# Side-chain swaps in a nanobody against a Nitrosomonas phosphate-binding protein

The target was the substrate-binding protein of a phosphate ABC transporter from Nitrosomonas sp., possibly just one domain of it. The binder was a 114-residue nanobody (VHH). All structures and outcomes here came from computed models of the interface, and none was measured.

Target sequence: MLPANVAADIVVVVNAENEIDTLTKRQVIDLYMGRNAYFPDGTRTLRFDQPSDSTVRADFYHHLTQMKLPSINAYWARLIFTGRSSAPVPLSGDQEMLEVIENNKYAIGYLNKGSVNNRVKVVFELNSNEIE

Starting nanobody sequence: QVQLQESGGGLVQAGGSLRLSCAASGSISSLPFAGWYRQAPGKQREFVAISYEGNNLYAGSVKGRFTISRDNAKNTVYLQMNSLEPEDTAVYYCNVGQFLDSYWGQGTQVTVSA

This is the structural model for those sequences.
Amino acid sequence: MLPANVAADIVVVVNAENEIDTLTKRQVIDLYMGRNAYFPDGTRTLRFDQPSDSTVRADFYHHLTQMKLPSINAYWARLIFTGRSSAPVPLSGDQEMLEVIENNKYAIGYLNKGSVNNRVKVVFELNSNEIE
Amino acid sequence: QVQLQESGGGLVQAGGSLRLSCAASGSISSLPFAGWYRQAPGKQREFVAISYEGNNLYAGSVKGRFTISRDNAKNTVYLQMNSLEPEDTAVYYCNVGQFLDSYWGQGTQVTVSA
């Protein structure tokens, strides 16, 4: 019997006009940890983050990296301080994420799967019950 | 800490223009993002424009009419609003910051009459 209250999944989305259809977990990690600035086709990404203290952000980084938010925040603080990369821009939640992504071709973001609409394209899915 | 003060709002007829200013109490040249948001009565605050790493991003409803810019020498962020419509009526908020440290102004009222 499947659990009736399966935790909400998180999806990584891009603009519907973006030519990229899928990303691997490694590619998502490399973008969101500042190791790579580009989509696989060589176009530059504009990365967006959820609110700094949100459960969506905590779950996103935990499923990707096994790190908790204090460690993610410290990592980005050090990377920014050394001038090697800029952090993803924080937005106010799923609604703003969708609006930014749907209106900006090279934008990438993440949000609750239940919030997705047909004006953005899902390129990667993080399920709470999938282990890599 | 950076304190922000918006100005330049007011009443304008449809088709008109306004330029909003957001003066910062300190240097903003090292802050990676600046943005403008707005909130109309009875609605949630919404994204208008973001300046991020040399890229300017806009909400679909204002694209082509509004332009975000900065003057680092004056520690000021601007929103040039052209071809204003009654639907642009809202309180406009300035936002600047860096990772984990984001600062907001108090807002300036823009009212566009038909």
């Amino acid at each position: 019997m499947l659990p009736a209250n399966v935790a909400a999944d998180i999806v990584v989305v891009v603009n519907a006009e973006n030519e990229i259809d899928t990303l691997t977990k490694r590619q998502v990690i490399d973008l969101y940890m500042g190791r790579n600035a580009y989509f696989p086709d060589g176009t530059r990404t504009l990365r967006f983050d959820q609110p700094s203290d949100s459960t969506v952000r905590a779950d996103f980084y935990h499923h990707l990296t096994q790190m908790k938010l204090p460690s993610i925040n410290a990592y980005w603080a050090r990377l920014i301080f050394t001038g090697r990369s800029s952090a993803p821009v924080p937005l106010s939640g799923d609604q703003e994420m969708l609006e930014v992504i749907e209106n900006n071709k090279y934008a990438i973001g993440y949000l609750n799967k239940g919030s997705v609409n047909n004006r953005v394209k899902v390129v990667f899915e993080l399920n709470s019950n999938e282990i890599e | 800490q950076v304190q922000l003060q918006e100005s330049g709002g007011g009443l304008v007829q449809a088709g008109g223009s306004l330029r909003l200013s957001c003066a910062a109490s300190g240097s903003i040249s090292s802050l990676p993002f600046a943005g403008w948001y707005r909130q109309a009565p009875g609605k949630q605050r919404e994204f208008v424009a973001i300046s991020y790493e040399g890229n300017n991003l806009y909400a679909g409803s204002v694209k082509g009419r509004f332009t975000i810019s900065r003057d680092n020498a004056k520690n000021t962020v601007y929103l040039q609003m052209n071809s204003l419509e009654p639907e642009d009526t809202a309180v406009y908020y300035c936002n600047v910051g860096q990772f984990l440290d984001s600062y907001w102004g108090q807002g300036t009222q823009v009212t566009v009459s038909a």

Numbering runs sequentially along each chain rather than following an antibody scheme. The site on the target included a strand (L46 to F48), a loop (S86 to S92), a helical patch around W76 and I80, and a helix bearing E96, V100 and N103. The nanobody's CDR2 lay along the strand, CDR1 met the loop, and CDR3 reached the helical patch, while framework residues Y37 and F47 faced the E96 helix. Each variant was built on, and compared with, the best design up to that point, called the parent sequence.

## N55L

The nanobody's N55, in CDR2, rested against target L46. I'd call N55L a predicted loser for binding the target, and it was not kept.

The variant could not be placed reliably on the target, so no new contacts could be read. Leucine might seem a natural partner for another leucine, but asparagine often stabilizes tight turns, and the loop may have needed it for its shape.

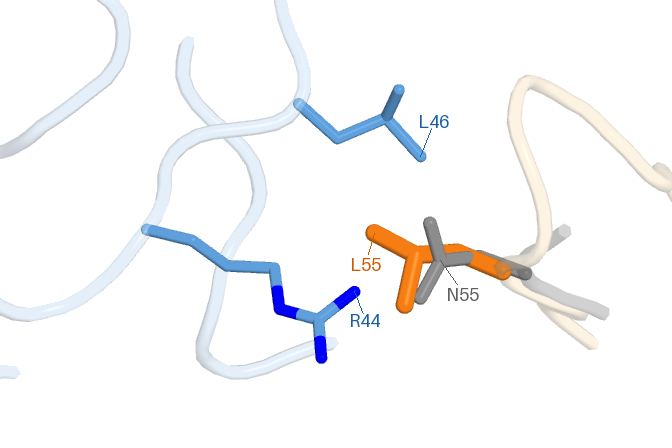
The N55L swap near target R44 and L46, with the old side chain in gray, the new one in orange and target residues in blue. These views use one predicted model apiece and draw its polar contacts as dashes; only those that persist from model to model count as bonds in the text.

## L57W + L100N

In the nanobody, L57 of CDR2 lay against target L46, F48 and N104, and L100 of CDR3 touched target N73. Our calculations indicated that L57W + L100N strongly disfavored complex formation with the target. The parent sequence stayed.

No dependable model of the complex emerged. Tryptophan may have been too bulky beside the strand, or asparagine too polar to replace the leucine contact, but the two swaps could not be separated.

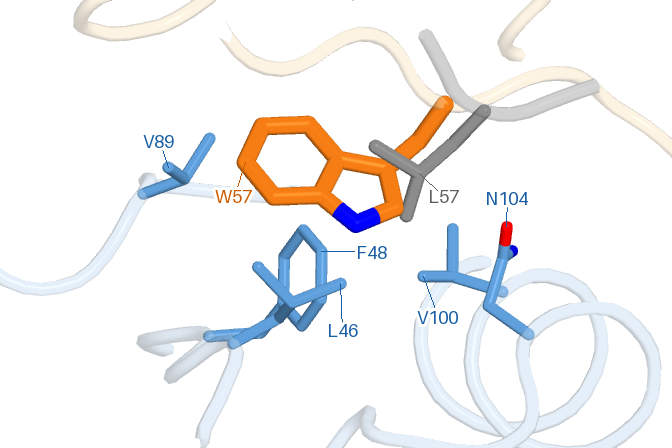
The L57W swap with target L46, F48, V89, V100 and N104.

## L57I

This swap replaced the same CDR2 leucine, next to target L46, F48 and N104, with its isomer. The L57I variant showed improved predicted binding to the target and became the parent sequence.

I57 retained F48 and N104, gave up L46 and picked up N103. Isoleucine branches closer to the backbone than leucine, so a similar hydrophobic volume probably fitted better toward the end of the target's helix.

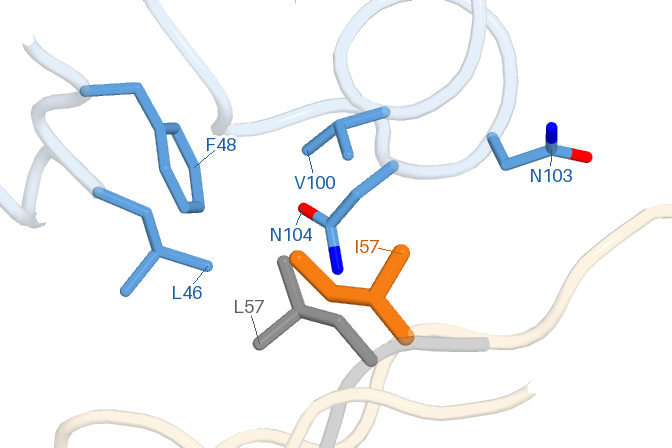
The L57I swap with target L46, F48, V100, N103 and N104.

## Y58N

The neighboring CDR2 residue, Y58, only grazed target N103. With Y58N introduced, what we saw was essentially steady predicted binding, and the parent sequence was retained.

N58 had the same faint contact with N103. Since removing a whole aromatic ring mattered so little, this side chain probably lay at the margin of the interface.

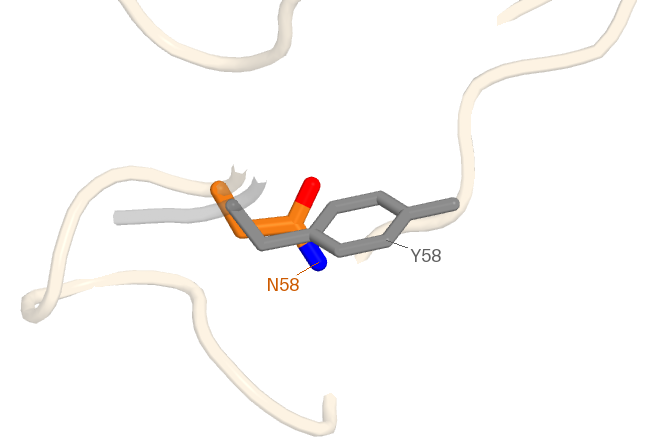
The Y58N swap, with no target residue near enough to be drawn.

## I50K + Y58Q

Both CDR2 positions were loosely engaged: I50 brushed target L91, E96 and V100, and Y58 brushed target N103. I'd call I50K + Y58Q about neutral for predicted binding to the target, and neither swap was carried forward.

K50 leaned on L91 and formed a salt bridge with E96, while Q58 remained marginal. The backbone of nanobody G60 lost a hydrogen bond to N103. That loss, or the cost of stripping water from a lysine, may have offset the new ion pair.

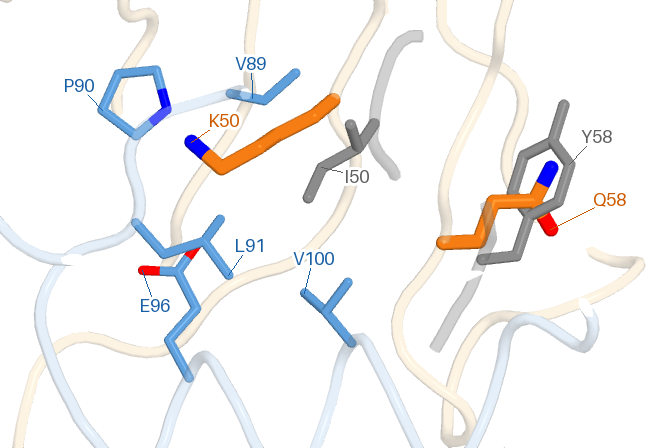
The I50K + Y58Q swaps with target V89, P90, L91, E96 and V100.

## E53T

The nanobody's E53, in CDR2, made a salt bridge with target R44 and a hydrogen bond to target S86. Our calculations indicated that E53T heavily disfavored complex formation with the target, so the glutamate stayed.

The model no longer settled on a trustworthy binding position. Threonine can form hydrogen bonds, but it is short and uncharged, and it probably could not reach the partners that glutamate had engaged.

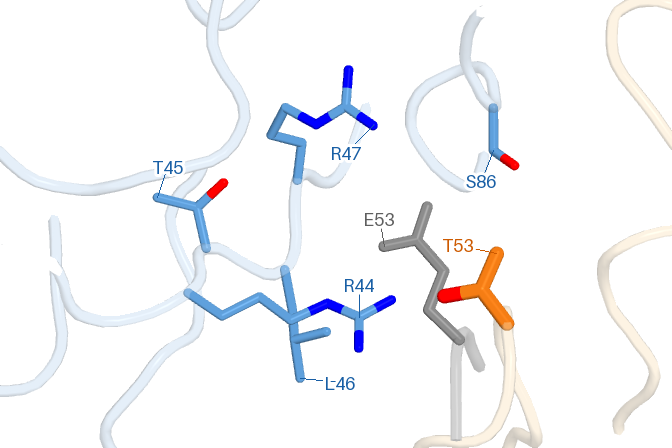
The E53T swap with target R44, T45, L46, R47 and S86.

## I50F + F99Y

Nanobody I50 had only light contact with target L91, E96 and V100, whereas F99 of CDR3 nestled among target R57, N73, W76, I80 and A87. The I50F + F99Y variant showed reduced predicted binding to the target and was set aside.

F50 met F48 and L91. Y99 hydrogen-bonded to R57 and held the other contacts of the old ring, and nanobody Q98 came to rest on I80. These apparent gains did not explain the decline, which could have come from either swap.

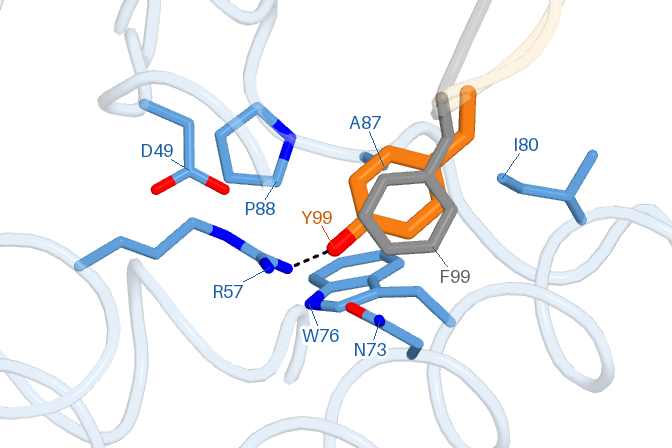
The F99Y swap with target D49, R57, N73, W76, I80, A87 and P88.

## F33L + S102R

Nanobody F33, in CDR1, had touched target P90 in the starting model and lay against target V89 in this parent sequence. S102, in CDR3, had no consistent partner. When we introduced F33L + S102R, what we saw was much tighter predicted binding, and both swaps entered the parent sequence.

L33 preserved the V89 contact, and R102 hydrogen-bonded to the backbone of P90. Nanobody L100 gained a contact with target S52, while the bond from nanobody G60 to N103 disappeared. Arginine's long side chain plausibly crossed a gap that serine could not, though the smaller leucine may also have eased the fit against the loop.

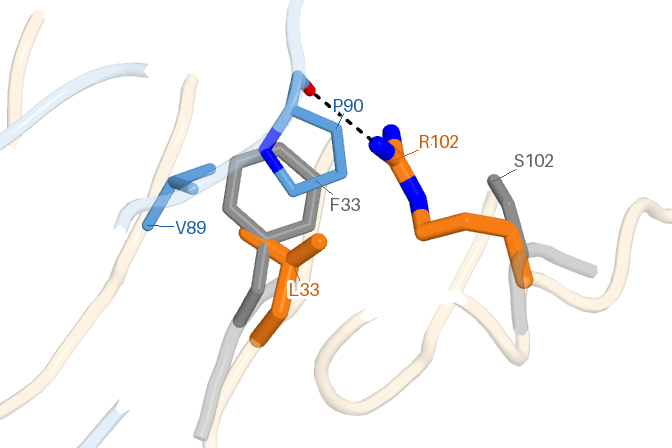
The F33L + S102R swaps with target V89 and P90.

## Q98N

The nanobody's Q98, in CDR3, sat against target I80. I'd call Q98N roughly neutral for binding the target in the models, and the parent sequence kept its glutamine.

The shorter N98 left I80 and just skimmed P90. Nanobody K63 hydrogen-bonded to the backbone of target N103, and F99 added target A77. Nanobody L100 traded its packing against target S52 for a hydrogen bond from its own backbone. These small rearrangements seemed to cancel out.

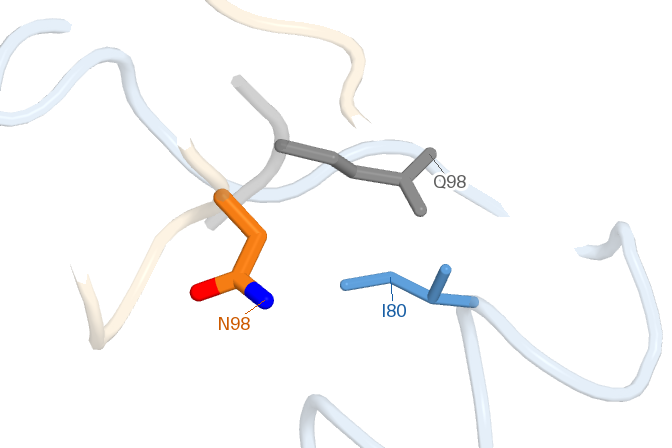
The Q98N swap with target I80.

## R102F

The newly introduced R102 of CDR3 donated a hydrogen bond to the backbone of target P90. Our calculations indicated that R102F sharply disfavored complex formation with the target, and arginine was retained.

No convincing complex was obtained. Phenylalanine cannot donate that bond, and its rigid ring may have fitted poorly where a flexible, charged chain had lain. This showed that position 102 mattered with L33 present, although it did not apportion the earlier gain.

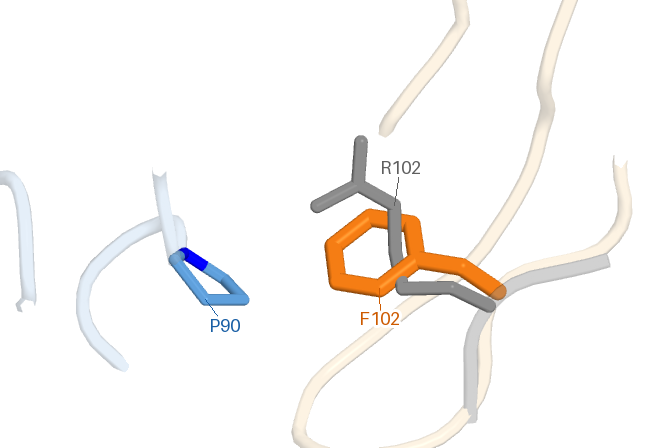
The R102F swap with target P90.

## I50W + F99V

Nanobody I50 still skirted target L91, E96 and V100, and F99 was seated against target N73, W76, I80 and A87. The I50W + F99V variant showed greatly reduced predicted binding to the target and was dropped.

Its placement was too uncertain to yield contacts. Valine probably left much of the ring's space empty, and tryptophan may have crowded position 50. Either swap, or both, could have been responsible.

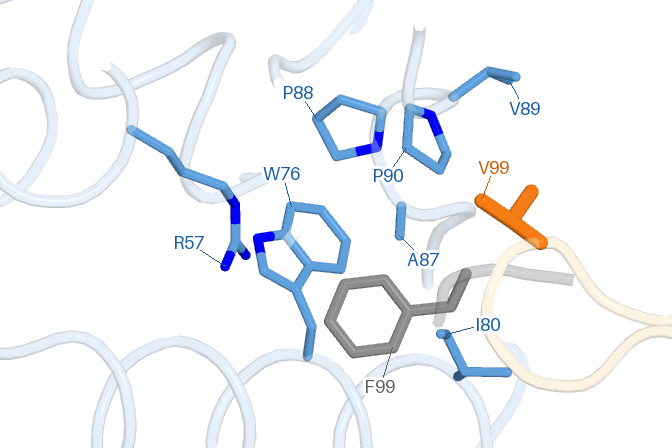
The F99V swap with target R57, W76, I80 and A87 to P90.

## Y52D + Q98V

Nanobody Y52, in CDR2, hydrogen-bonded to the backbone of target A87 and leaned on target V89, while Q98 contacted target I80. Introducing Y52D + Q98V gave far looser predicted binding, so the parent sequence stood.

The variant had no well-defined position on the target. Aspartate put a short, charged group where an aromatic ring had covered a nonpolar surface, which was a plausible cause. Valine at 98 could also have disturbed CDR3.

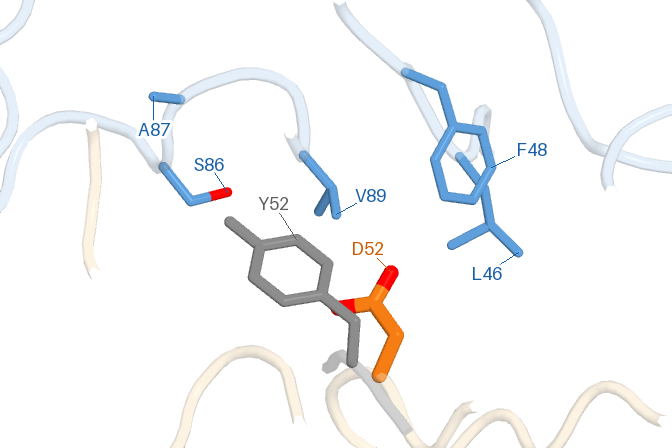
The Y52D swap with target L46, F48, S86, A87 and V89.

## E53H

This swap returned to the CDR2 glutamate that paired with target R44 and hydrogen-bonded to target S86. I'd call E53H a loser for predicted binding to the target, and it was not carried forward.

H53 lay against S86 and still hydrogen-bonded to it, but the salt bridge was gone, as was the contact between nanobody L100 and target S52. The penalty was milder than threonine's had been on an earlier parent sequence. Together, the two results suggested that both reaching S86 and carrying a negative charge near R44 were useful.

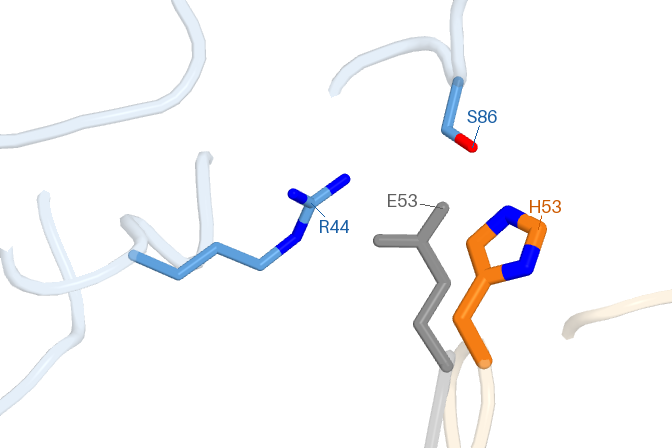
The E53H swap with target R44 and S86.

## G97S

The nanobody's G97, in CDR3, made no lasting contact with the target. Our calculations indicated that G97S favored complex formation with the target, and the variant became the parent sequence.

S97 itself only grazed V89, but its surroundings shifted. Nanobody P32 gained V89, and Y52 met L46 and moved its hydrogen bond from the backbone of A87 to that of R47. Nanobody I57 lost F48, and R102 lost its hydrogen bond to P90. The benefit was probably indirect, with serine restricting a flexible backbone and reseating the loops.

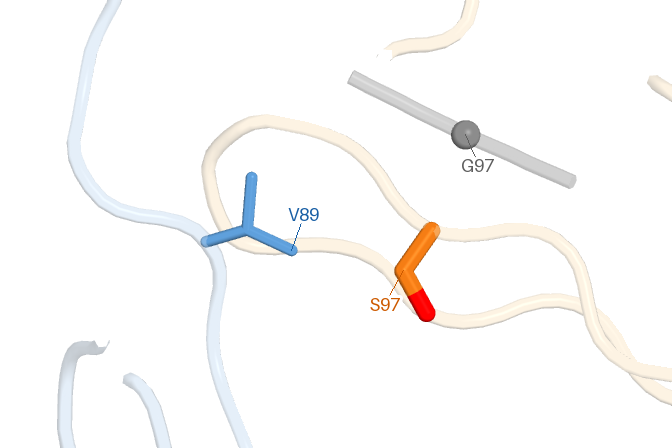
The G97S swap with target V89.

## Y52E

Nanobody Y52 now lay against target L46, F48 and V89 and hydrogen-bonded to the backbone of target R47. The Y52E variant showed much reduced predicted binding to the target and was not kept.

E52 made only glancing contact with L46 and V89. Nanobody S97 gained P90, but P32 lost V89, and both F47 and I57 lost target V100. A carboxylate was probably a poor substitute for a ring in this hydrophobic patch, consistent with the earlier variant containing Y52D.

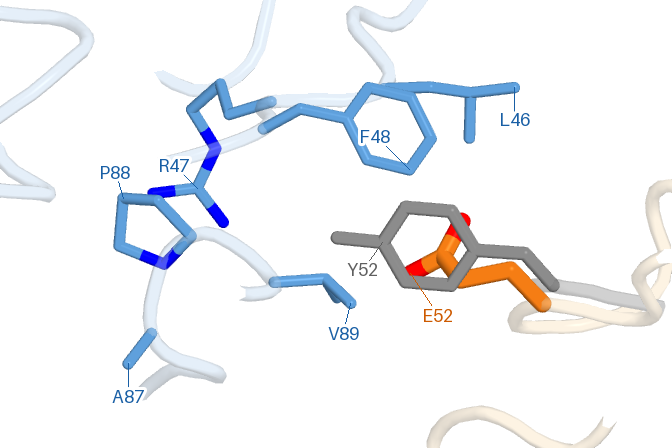
The Y52E swap with target L46, R47, F48, A87, P88 and V89.

## The resulting design

The best design carried F33L + L57I + G97S + S102R. It was predicted to bind far better than the starting nanobody, and its interface was modelled with confidence.

Final nanobody sequence: QVQLQESGGGLVQAGGSLRLSCAASGSISSLPLAGWYRQAPGKQREFVAISYEGNNIYAGSVKGRFTISRDNAKNTVYLQMNSLEPEDTAVYYCNVSQFLDRYWGQGTQVTVSA

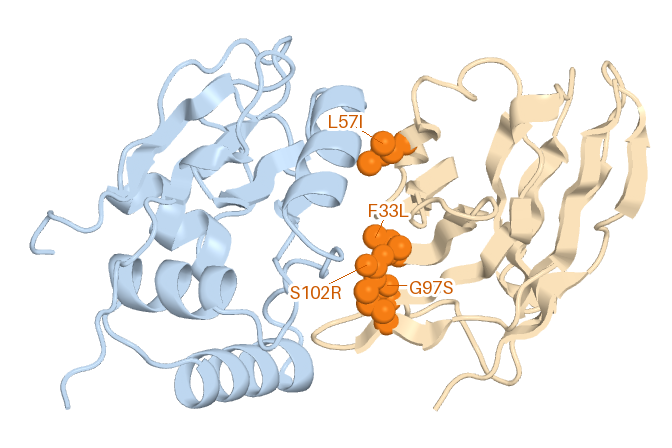
The whole final complex, with the target in pale blue, the nanobody in pale orange and the side chains that differ from the start as orange spheres.

## What the predictions favor against this target

The predictions favored nonpolar cover for the target's strand and loop. Nanobody Y52 spanned L46, F48 and V89 while hydrogen-bonding to the R47 backbone, and P32 and L33 also closed around V89. Isoleucine was preferred to leucine at 57, ending up against target V100, N103 and N104. F99 occupied the patch formed by target N73, W76, I80 and A87, and both variants that replaced it fared worse, although each also enlarged position 50. Framework Y37 and F47, never varied, met target E96 and the E99 and V100 pair, respectively.

Among the nanobody's polar positions, the models favored arginine at 102, which finally lay along target P90 and L91 and formed a salt bridge with E96. They also favored glutamate at 53, though the final model showed only its hydrogen bond to S86, without the R44 salt bridge. Asparagine was preferred to leucine at 55, and serine to glycine at 97. Position 58 tolerated smaller polar residues, and 98 tolerated asparagine.

The predictions argued against an acidic residue at 52, threonine or histidine at 53, and phenylalanine at 102. Large aromatics at 50 or 57 were suspect too, though they were only tested alongside other swaps. An added salt bridge or hydrogen bond did not by itself guarantee better predicted binding.